Interviewer: The target is a RelE/ParE family toxin of a type II toxin-antitoxin system from the Rhizobium/Agrobacterium group, and the binder is a nanobody.

Target sequence: MGADGEREFRISPFAQRDLEDIWSFTVDKWSWEQAGKYHADLLRVFAQLVSGQMKGREVDVRTGYRKYPVGSHFVFYRPRSYGIEIIRVLHRRMDVSRHL

Starting nanobody: QVQLVESGGGLVQAGGSLRLSCAASGRTFSILPMGWFRQAPGKEREFVAAIGWSSGTPYYADSVKGRFTISRDNAKNTVYLQMNSLKPEDTAVYYCAAKTYYADVGDPNDLPEYWGQGTQVTVSS

Predicted starting complex, target first:
């Protein structure tokens, strides 16, 4: 078979802004070091989801989406031919139906 | 891989100004958190300023607020540090830093932080 040699994650424009908001909040509240650590933790989870080391749960309100918790947030993603697409990174208390 | 190259350092009298540049290459610039640090002889490296990749909201150490301005030009993959009202205490090697994006390293468990080589800023009285 040898279809795809390497699977990857891609980050949607909305998720890119989500990540910046999280990083900005963390830099402002804590430090570059803490913001960098949390940012790296998020990216590491993206890599683990694409590799299959971690798998999120199905999202009831949106067929095909999965969510995985990281710290105070959920990572929302979906399968794609190239691997996965990171759809949103939302705080665990946010109303998912309004943001998906 | 991200490569960072600083420039713009030099010798300047107190009260003067310098503008540092940090050119990023090798990968897309679009979601890299970036910042400036400095290290004076015999001291630990300290945070100076940081900037996000989309809104460009800056963050500063208290010691430089009101005198330094960080900015970012994503079209040129470059971050700037405008330093005004320089003081002898600002003398240091200034380093540009960026956090990695997973695609740059290929290993999901190895997400390194990138640093430039540094540029010397010397402020004389």

How does it sit, numbering sequentially along each chain?

Designer: Mostly against helices. In CDR2, Trp53 lies against the target's Leu19, Glu20, Trp23 and His39, while the backbone of residues 53 to 55 hydrogen-bonds to Glu20. CDR1's Ile31 meets target Ile11 and Gln16, framework Phe37 and Phe47 meet target Trp32, and CDR3's Leu111 rests on target Ala40, Leu43 and Arg44. All structures and outcomes here come from computation, not laboratory measurement.

Interviewer: What happens with the binder mutations Ile51→Glu in CDR2 and Pro108→Ala in CDR3?

Designer: The calculation strongly disfavors the pair. Ile51 only grazes target Trp23, as Pro108 does target Arg44, yet the variant has no reliable placement. Position 51 usually faces a nanobody's core, so a charge there may disturb the fold, though either mutation could be responsible.

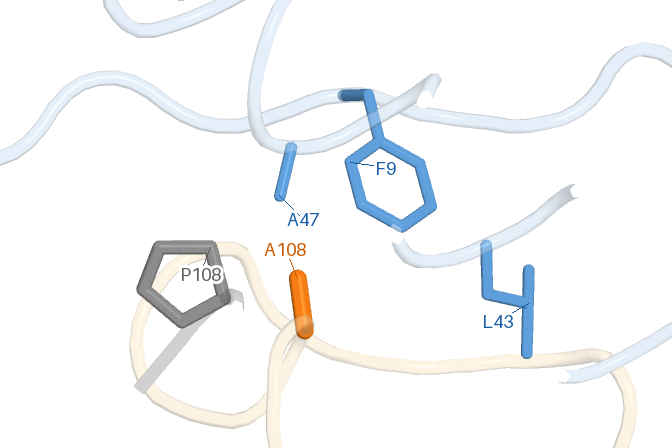
Pro108→Ala near target Phe9, Leu43 and Ala47, with the old side chain gray, the new one orange and target residues blue. These views use one predicted model apiece and draw its polar contacts as dashes; the description keeps to bonds found in a majority of the models.

Interviewer: And Asn109→Asp in CDR3?

Designer: It comes out about level with the baseline, still the starting design, and is not kept. Neither side chain makes a lasting target contact, so the added charge probably has little to act on.

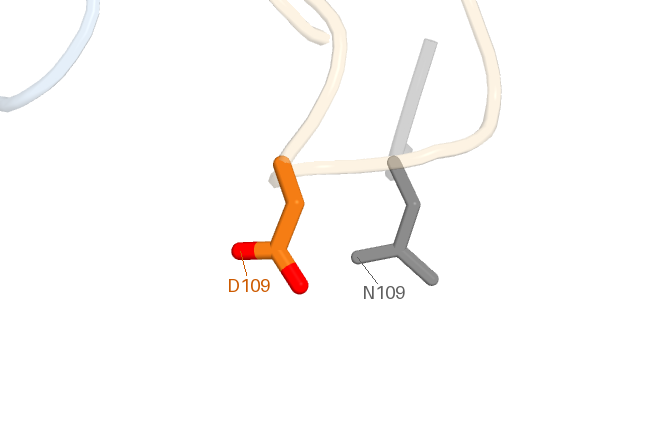
Asn109→Asp, with the old binder overlaid on the new pose and no target residue near enough to draw.

Interviewer: What about Ala50→Lys with Ser54→Gly, both in CDR2?

Designer: That variant falls far behind in the prediction. Ala50 nestles against target Trp23 and Trp32, and Ser54 against target Glu20; afterward, the docking is uncertain. Lysine may be too long and charged for that aromatic patch, and glycine may loosen the loop.

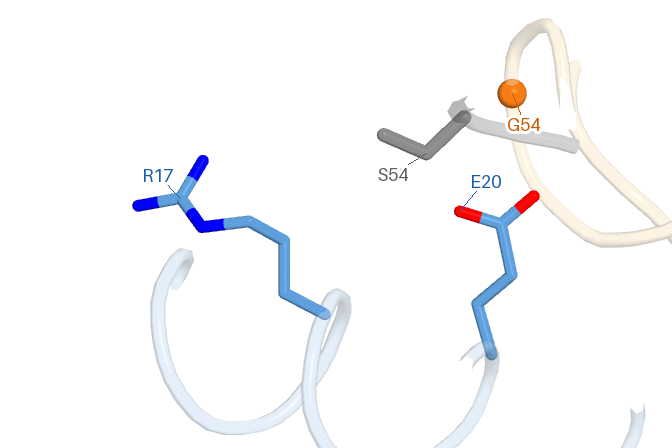
Ser54→Gly near target Arg17 and Glu20, with the variant overlaid on the earlier pose.

Interviewer: How does Ile51→Phe fare?

Designer: It is predicted to destabilize the complex greatly, leaving no dependable pose. Isoleucine's faint contact with target Trp23 cannot explain that. Since both variants that replace it fare badly, its shape may matter for supporting CDR2.

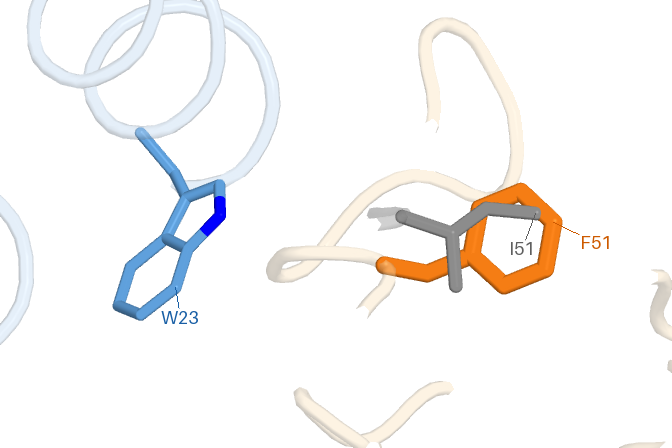
Ile51→Phe beside target Trp23.

Interviewer: And Gly52→Phe, next door in CDR2?

Designer: It comes out behind in the prediction. Glycine just brushes target Glu20 and Trp23, and with phenylalanine the binder's position is unresolved. A rigid ring may fit that space poorly.

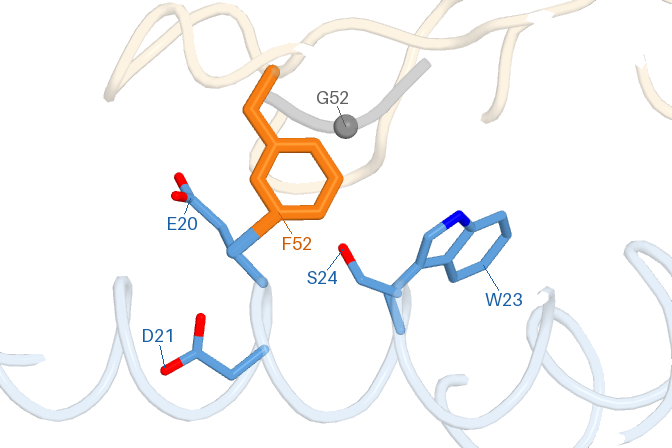
Gly52→Phe with target Glu20, Asp21, Trp23 and Ser24.

Interviewer: What of Pro33→Leu in CDR1 with Glu113→Thr in CDR3?

Designer: They are heavily disfavored by the calculation. In the baseline, Pro33 sits against target Trp23 and His39, and Glu113 hydrogen-bonds to target Trp32. The variant has no clear docking. Leucine might crowd the rings, or threonine fall short of its partner.

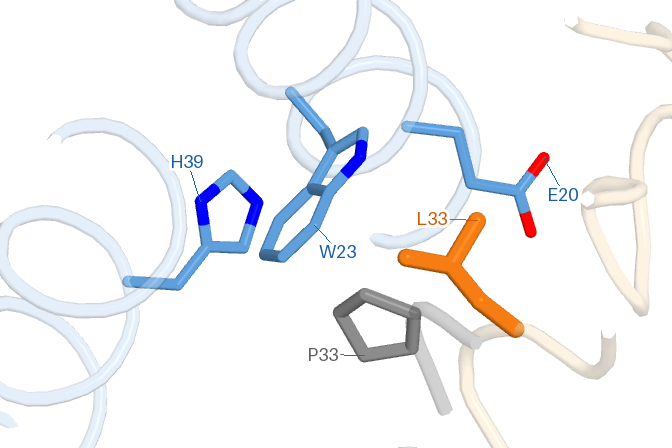
Pro33→Leu with target Glu20, Trp23 and His39.

Interviewer: And Ser54→Lys in CDR2 with Ala97→Phe at the base of CDR3?

Designer: This pair comes out behind in the prediction. Ser54 touches target Glu20 and Ala97 skims target Trp32, but their replacements cannot be placed reliably. Added bulk at either site could be the cause.

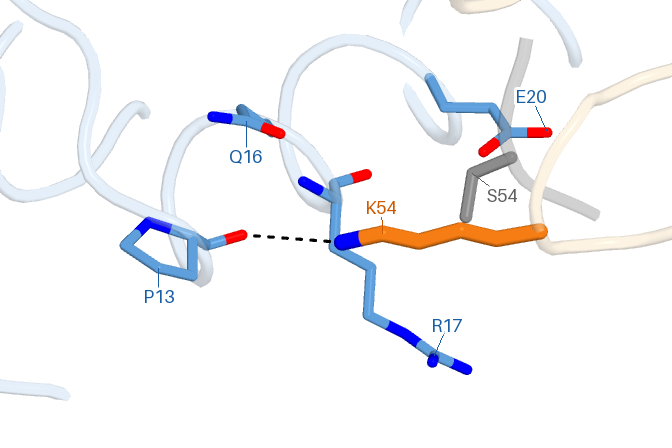
Ser54→Lys with target Pro13, Gln16, Arg17 and Glu20.

Interviewer: What does Pro33→Arg do alone?

Designer: It is predicted to destabilize the complex severely. Proline's fit against target Trp23 and His39 gives way to an uncertain pose. Together with the leucine variant, this suggests the site suits a compact residue.

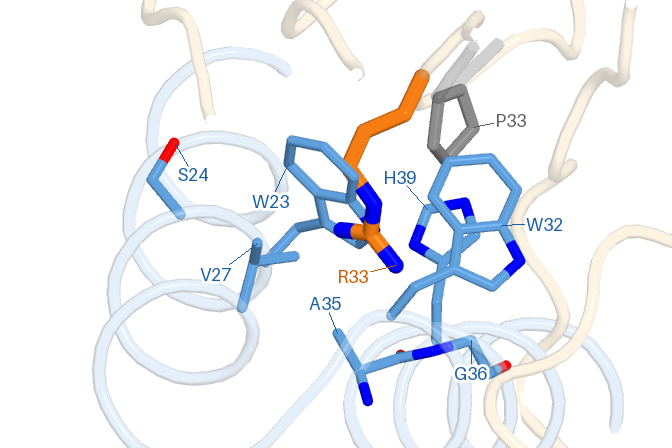
Pro33→Arg overlaid on the earlier pose, near target residues including Trp23, Trp32 and His39.

Interviewer: How about Ser55→Arg in CDR2 with Gly106→Ser in CDR3?

Designer: The calculation favors this variant, and it becomes the baseline. Arg55 keeps the backbone hydrogen bond to target Glu20, lies along target Arg17 and Glu20, and forms a salt bridge with target Asp21, apparently outweighing Arg17's like charge. Binder Pro33, Ser54 and Thr57 gain contacts with target Trp32, Arg17 and Glu20, respectively. Residue 106 has no steady contact either way, so arginine is the likelier contributor, though the pair cannot prove it.

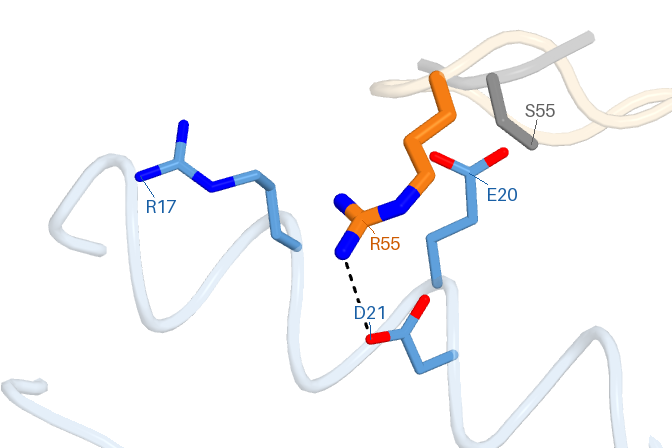
Ser55→Arg with target Arg17, Glu20 and Asp21.

Interviewer: From there, what about Pro108→Lys?

Designer: The prediction is essentially unchanged, so proline stays. In this baseline it leans on target Arg44 and hydrogen-bonds to it through the backbone, whereas lysine hardly reaches it. That contact seems dispensable.

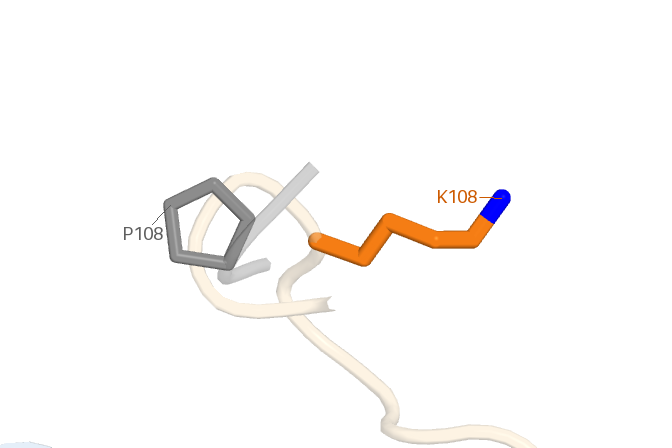
Pro108→Lys, with the old binder overlaid on the new pose and no target residue within drawing range.

Interviewer: And Arg55→Ser with Lys99→Trp in CDR3?

Designer: That comes out far behind, with no trustworthy pose. It removes the arginine that pairs with target Asp21 and puts a large ring where Lys99 meets target Trp32 and Gly36. The starting design docks with Ser55, which casts suspicion on the tryptophan without isolating it.

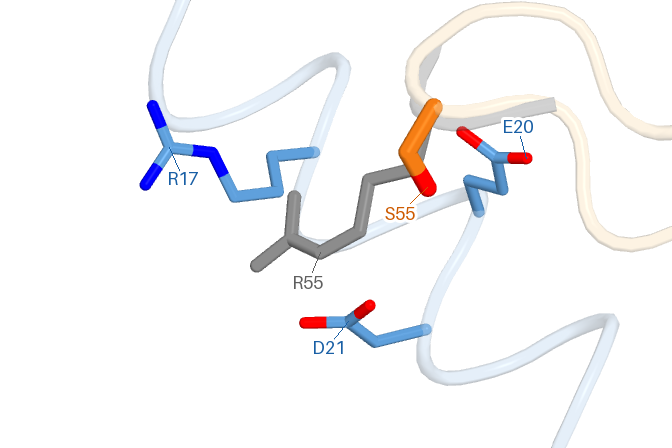
Arg55→Ser with target Arg17, Glu20 and Asp21.

Interviewer: What happens with Gly52→His?

Designer: It is strongly disfavored by the calculation. Glycine's light touch on target Glu20 and Trp23 gives way to an undefined interface. As with phenylalanine, a flat ring may be awkward here, and histidine's polarity could add a cost.

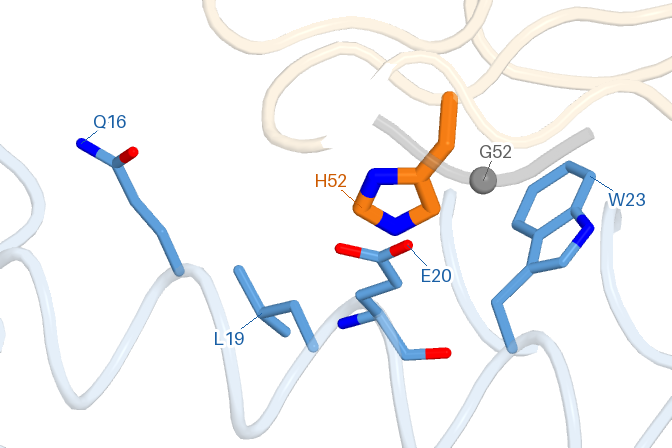
Gly52→His with target Gln16, Leu19, Glu20 and Trp23.

Interviewer: How do Gly35→Leu in CDR1 and Ala50→Val in CDR2 fare together?

Designer: They fall far behind the baseline in the prediction. Gly35 grazes target Trp32 and Ala50 meets target Trp23 and Trp32; enlarging both leaves the docking uncertain. Those tryptophans may need the room, though either mutation could be the one that crowds them.

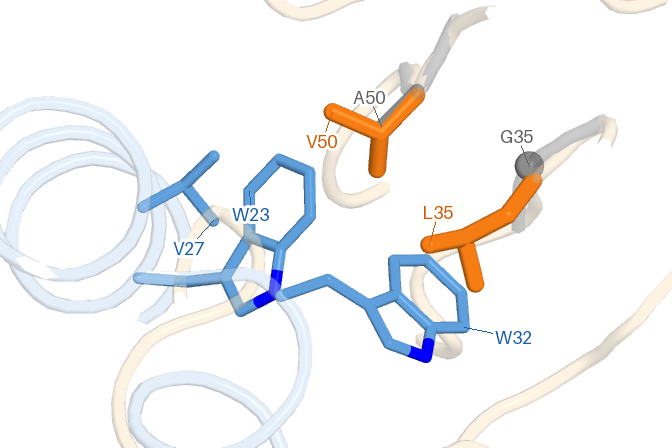
Ala50→Val and Gly35→Leu overlaid on the earlier pose, near target Trp23, Val27 and Trp32.

Interviewer: What about Gly56→Ser with Thr57→Ser in CDR2?

Designer: The calculation disfavors them. Both original residues hydrogen-bond to target Glu20 through the backbone. Ser56 only brushes it, and Ser57 bonds to target Ser24 instead. Binder Ser54 gains a bond to Glu20 but leaves target Arg17. CDR1 loses contact with target Ile11 and His39, although binder Tyr101 picks up the latter. Overall, that appears to be a poor trade.

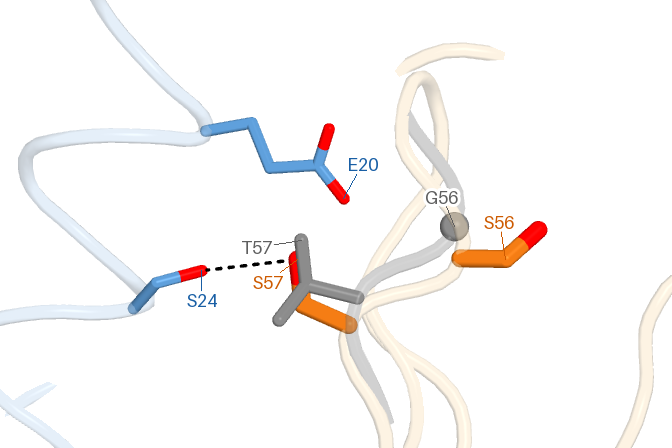
Gly56→Ser and Thr57→Ser with target Glu20 and Ser24.

Interviewer: And Gly52→Leu?

Designer: It is predicted to stabilize the complex greatly, and joins Arg55 and Ser106 in the baseline. Leucine presses against target Glu20 and Trp23, which glycine scarcely reaches. Its flexible, nonpolar side chain plausibly fills a gap that the rings of phenylalanine and histidine cannot fit.

The pose also shifts. Binder Arg27 gains a salt bridge to target Glu8, Trp53 settles against target Gln16, and Thr57 adds a hydrogen bond to target Glu20. Meanwhile, binder Pro33, Phe37 and Ala50 lose contact with target His39, Trp32 and Trp23, respectively.

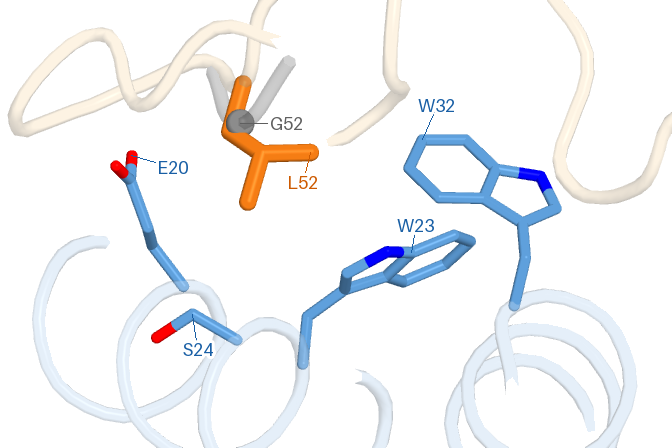
Gly52→Leu with target Glu20, Trp23, Ser24 and Trp32.

Interviewer: What about Arg55→Leu?

Designer: It is predicted to destabilize the complex sharply, and the pose becomes unreliable. Leucine cannot replace the salt bridge to target Asp21, suggesting that arginine's charge and reach matter.

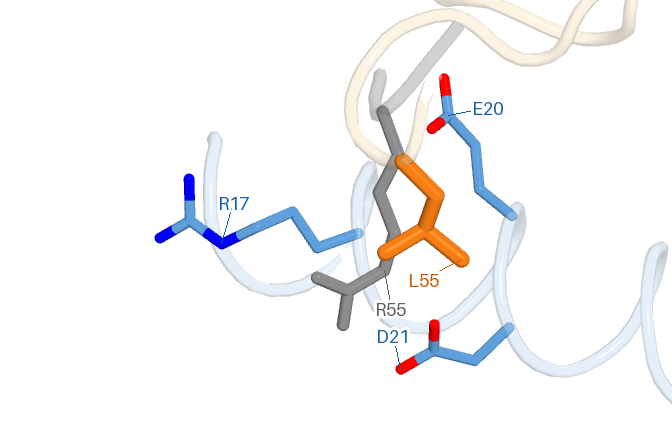
Arg55→Leu with target Arg17, Glu20 and Asp21.

Interviewer: And Trp53→Pro in CDR2 with Leu111→Gly in CDR3?

Designer: They come out far behind in the prediction. Trp53 spans target Gln16, Leu19, Glu20, Trp23 and His39, while proline touches only Glu20. Gly111 loses target Ala40, the pose shifts, and binder Ile31 loses contacts too. Lost packing probably outweighs new hydrogen bonds from binder Ser54 and Tyr59.

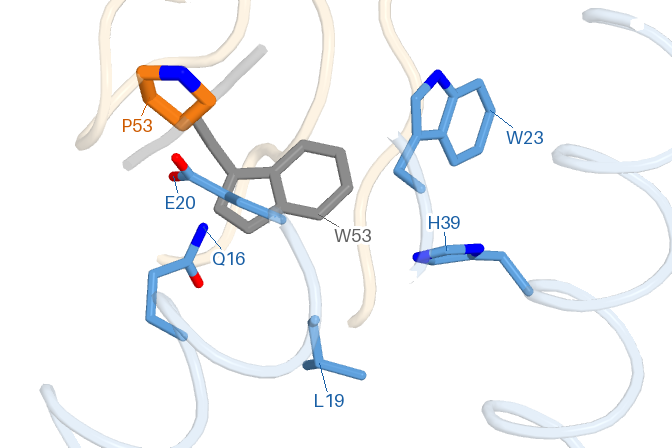
Trp53→Pro with target Gln16, Leu19, Glu20, Trp23 and His39.

Interviewer: What of Leu52→Ile with Thr57→Leu?

Designer: The calculation strongly disfavors them and finds no convincing pose. Isoleucine's earlier branch may spoil the fit against target Glu20 and Trp23, and Leu57 lacks threonine's hydroxyl for bonding to Glu20. Either could matter.

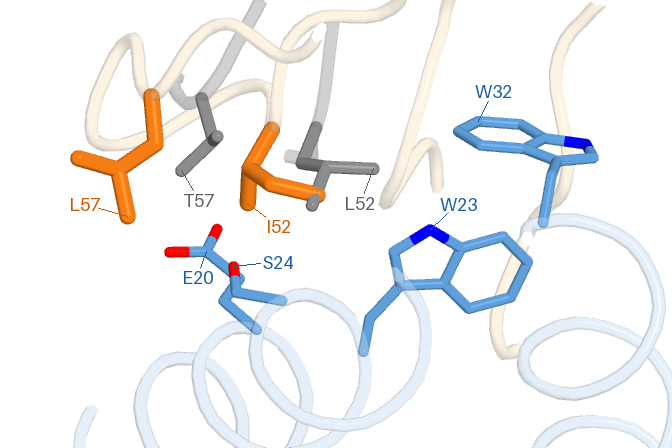
Leu52→Ile and Thr57→Leu with target Glu20, Trp23, Ser24 and Trp32.

Interviewer: Which design is best overall?

Designer: The one carrying Gly52→Leu, Ser55→Arg and Gly106→Ser, far ahead of the start in the prediction: QVQLVESGGGLVQAGGSLRLSCAASGRTFSILPMGWFRQAPGKEREFVAAILWSRGTPYYADSVKGRFTISRDNAKNTVYLQMNSLKPEDTAVYYCAAKTYYADVSDPNDLPEYWGQGTQVTVSS

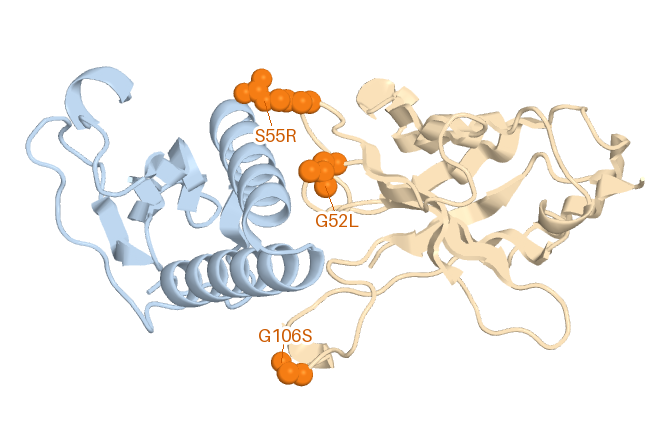
The final complex, target pale blue and binder pale orange, with the mutated side chains as orange spheres.

Interviewer: What does this target want from a binder?

Designer: The predictions favor a CDR2 that surrounds target Glu20 with backbone hydrogen bonds from residues 53 to 57, with leucine at 52 against target Trp23, a broad aromatic at 53 and arginine at 55 reaching target Asp21. Binder Pro33, Ala50, Tyr59 and Tyr102 enclose target Trp32, while Arg27 and Asp110 form salt bridges with target Glu8 and Arg44.

The predictions disfavor rings at binder positions 51 and 52, arginine at 33 and leucine at 55. They also favor keeping 35 and 50 small and retaining Gly56 and Thr57, though less certainly, since the mutations there come only in pairs.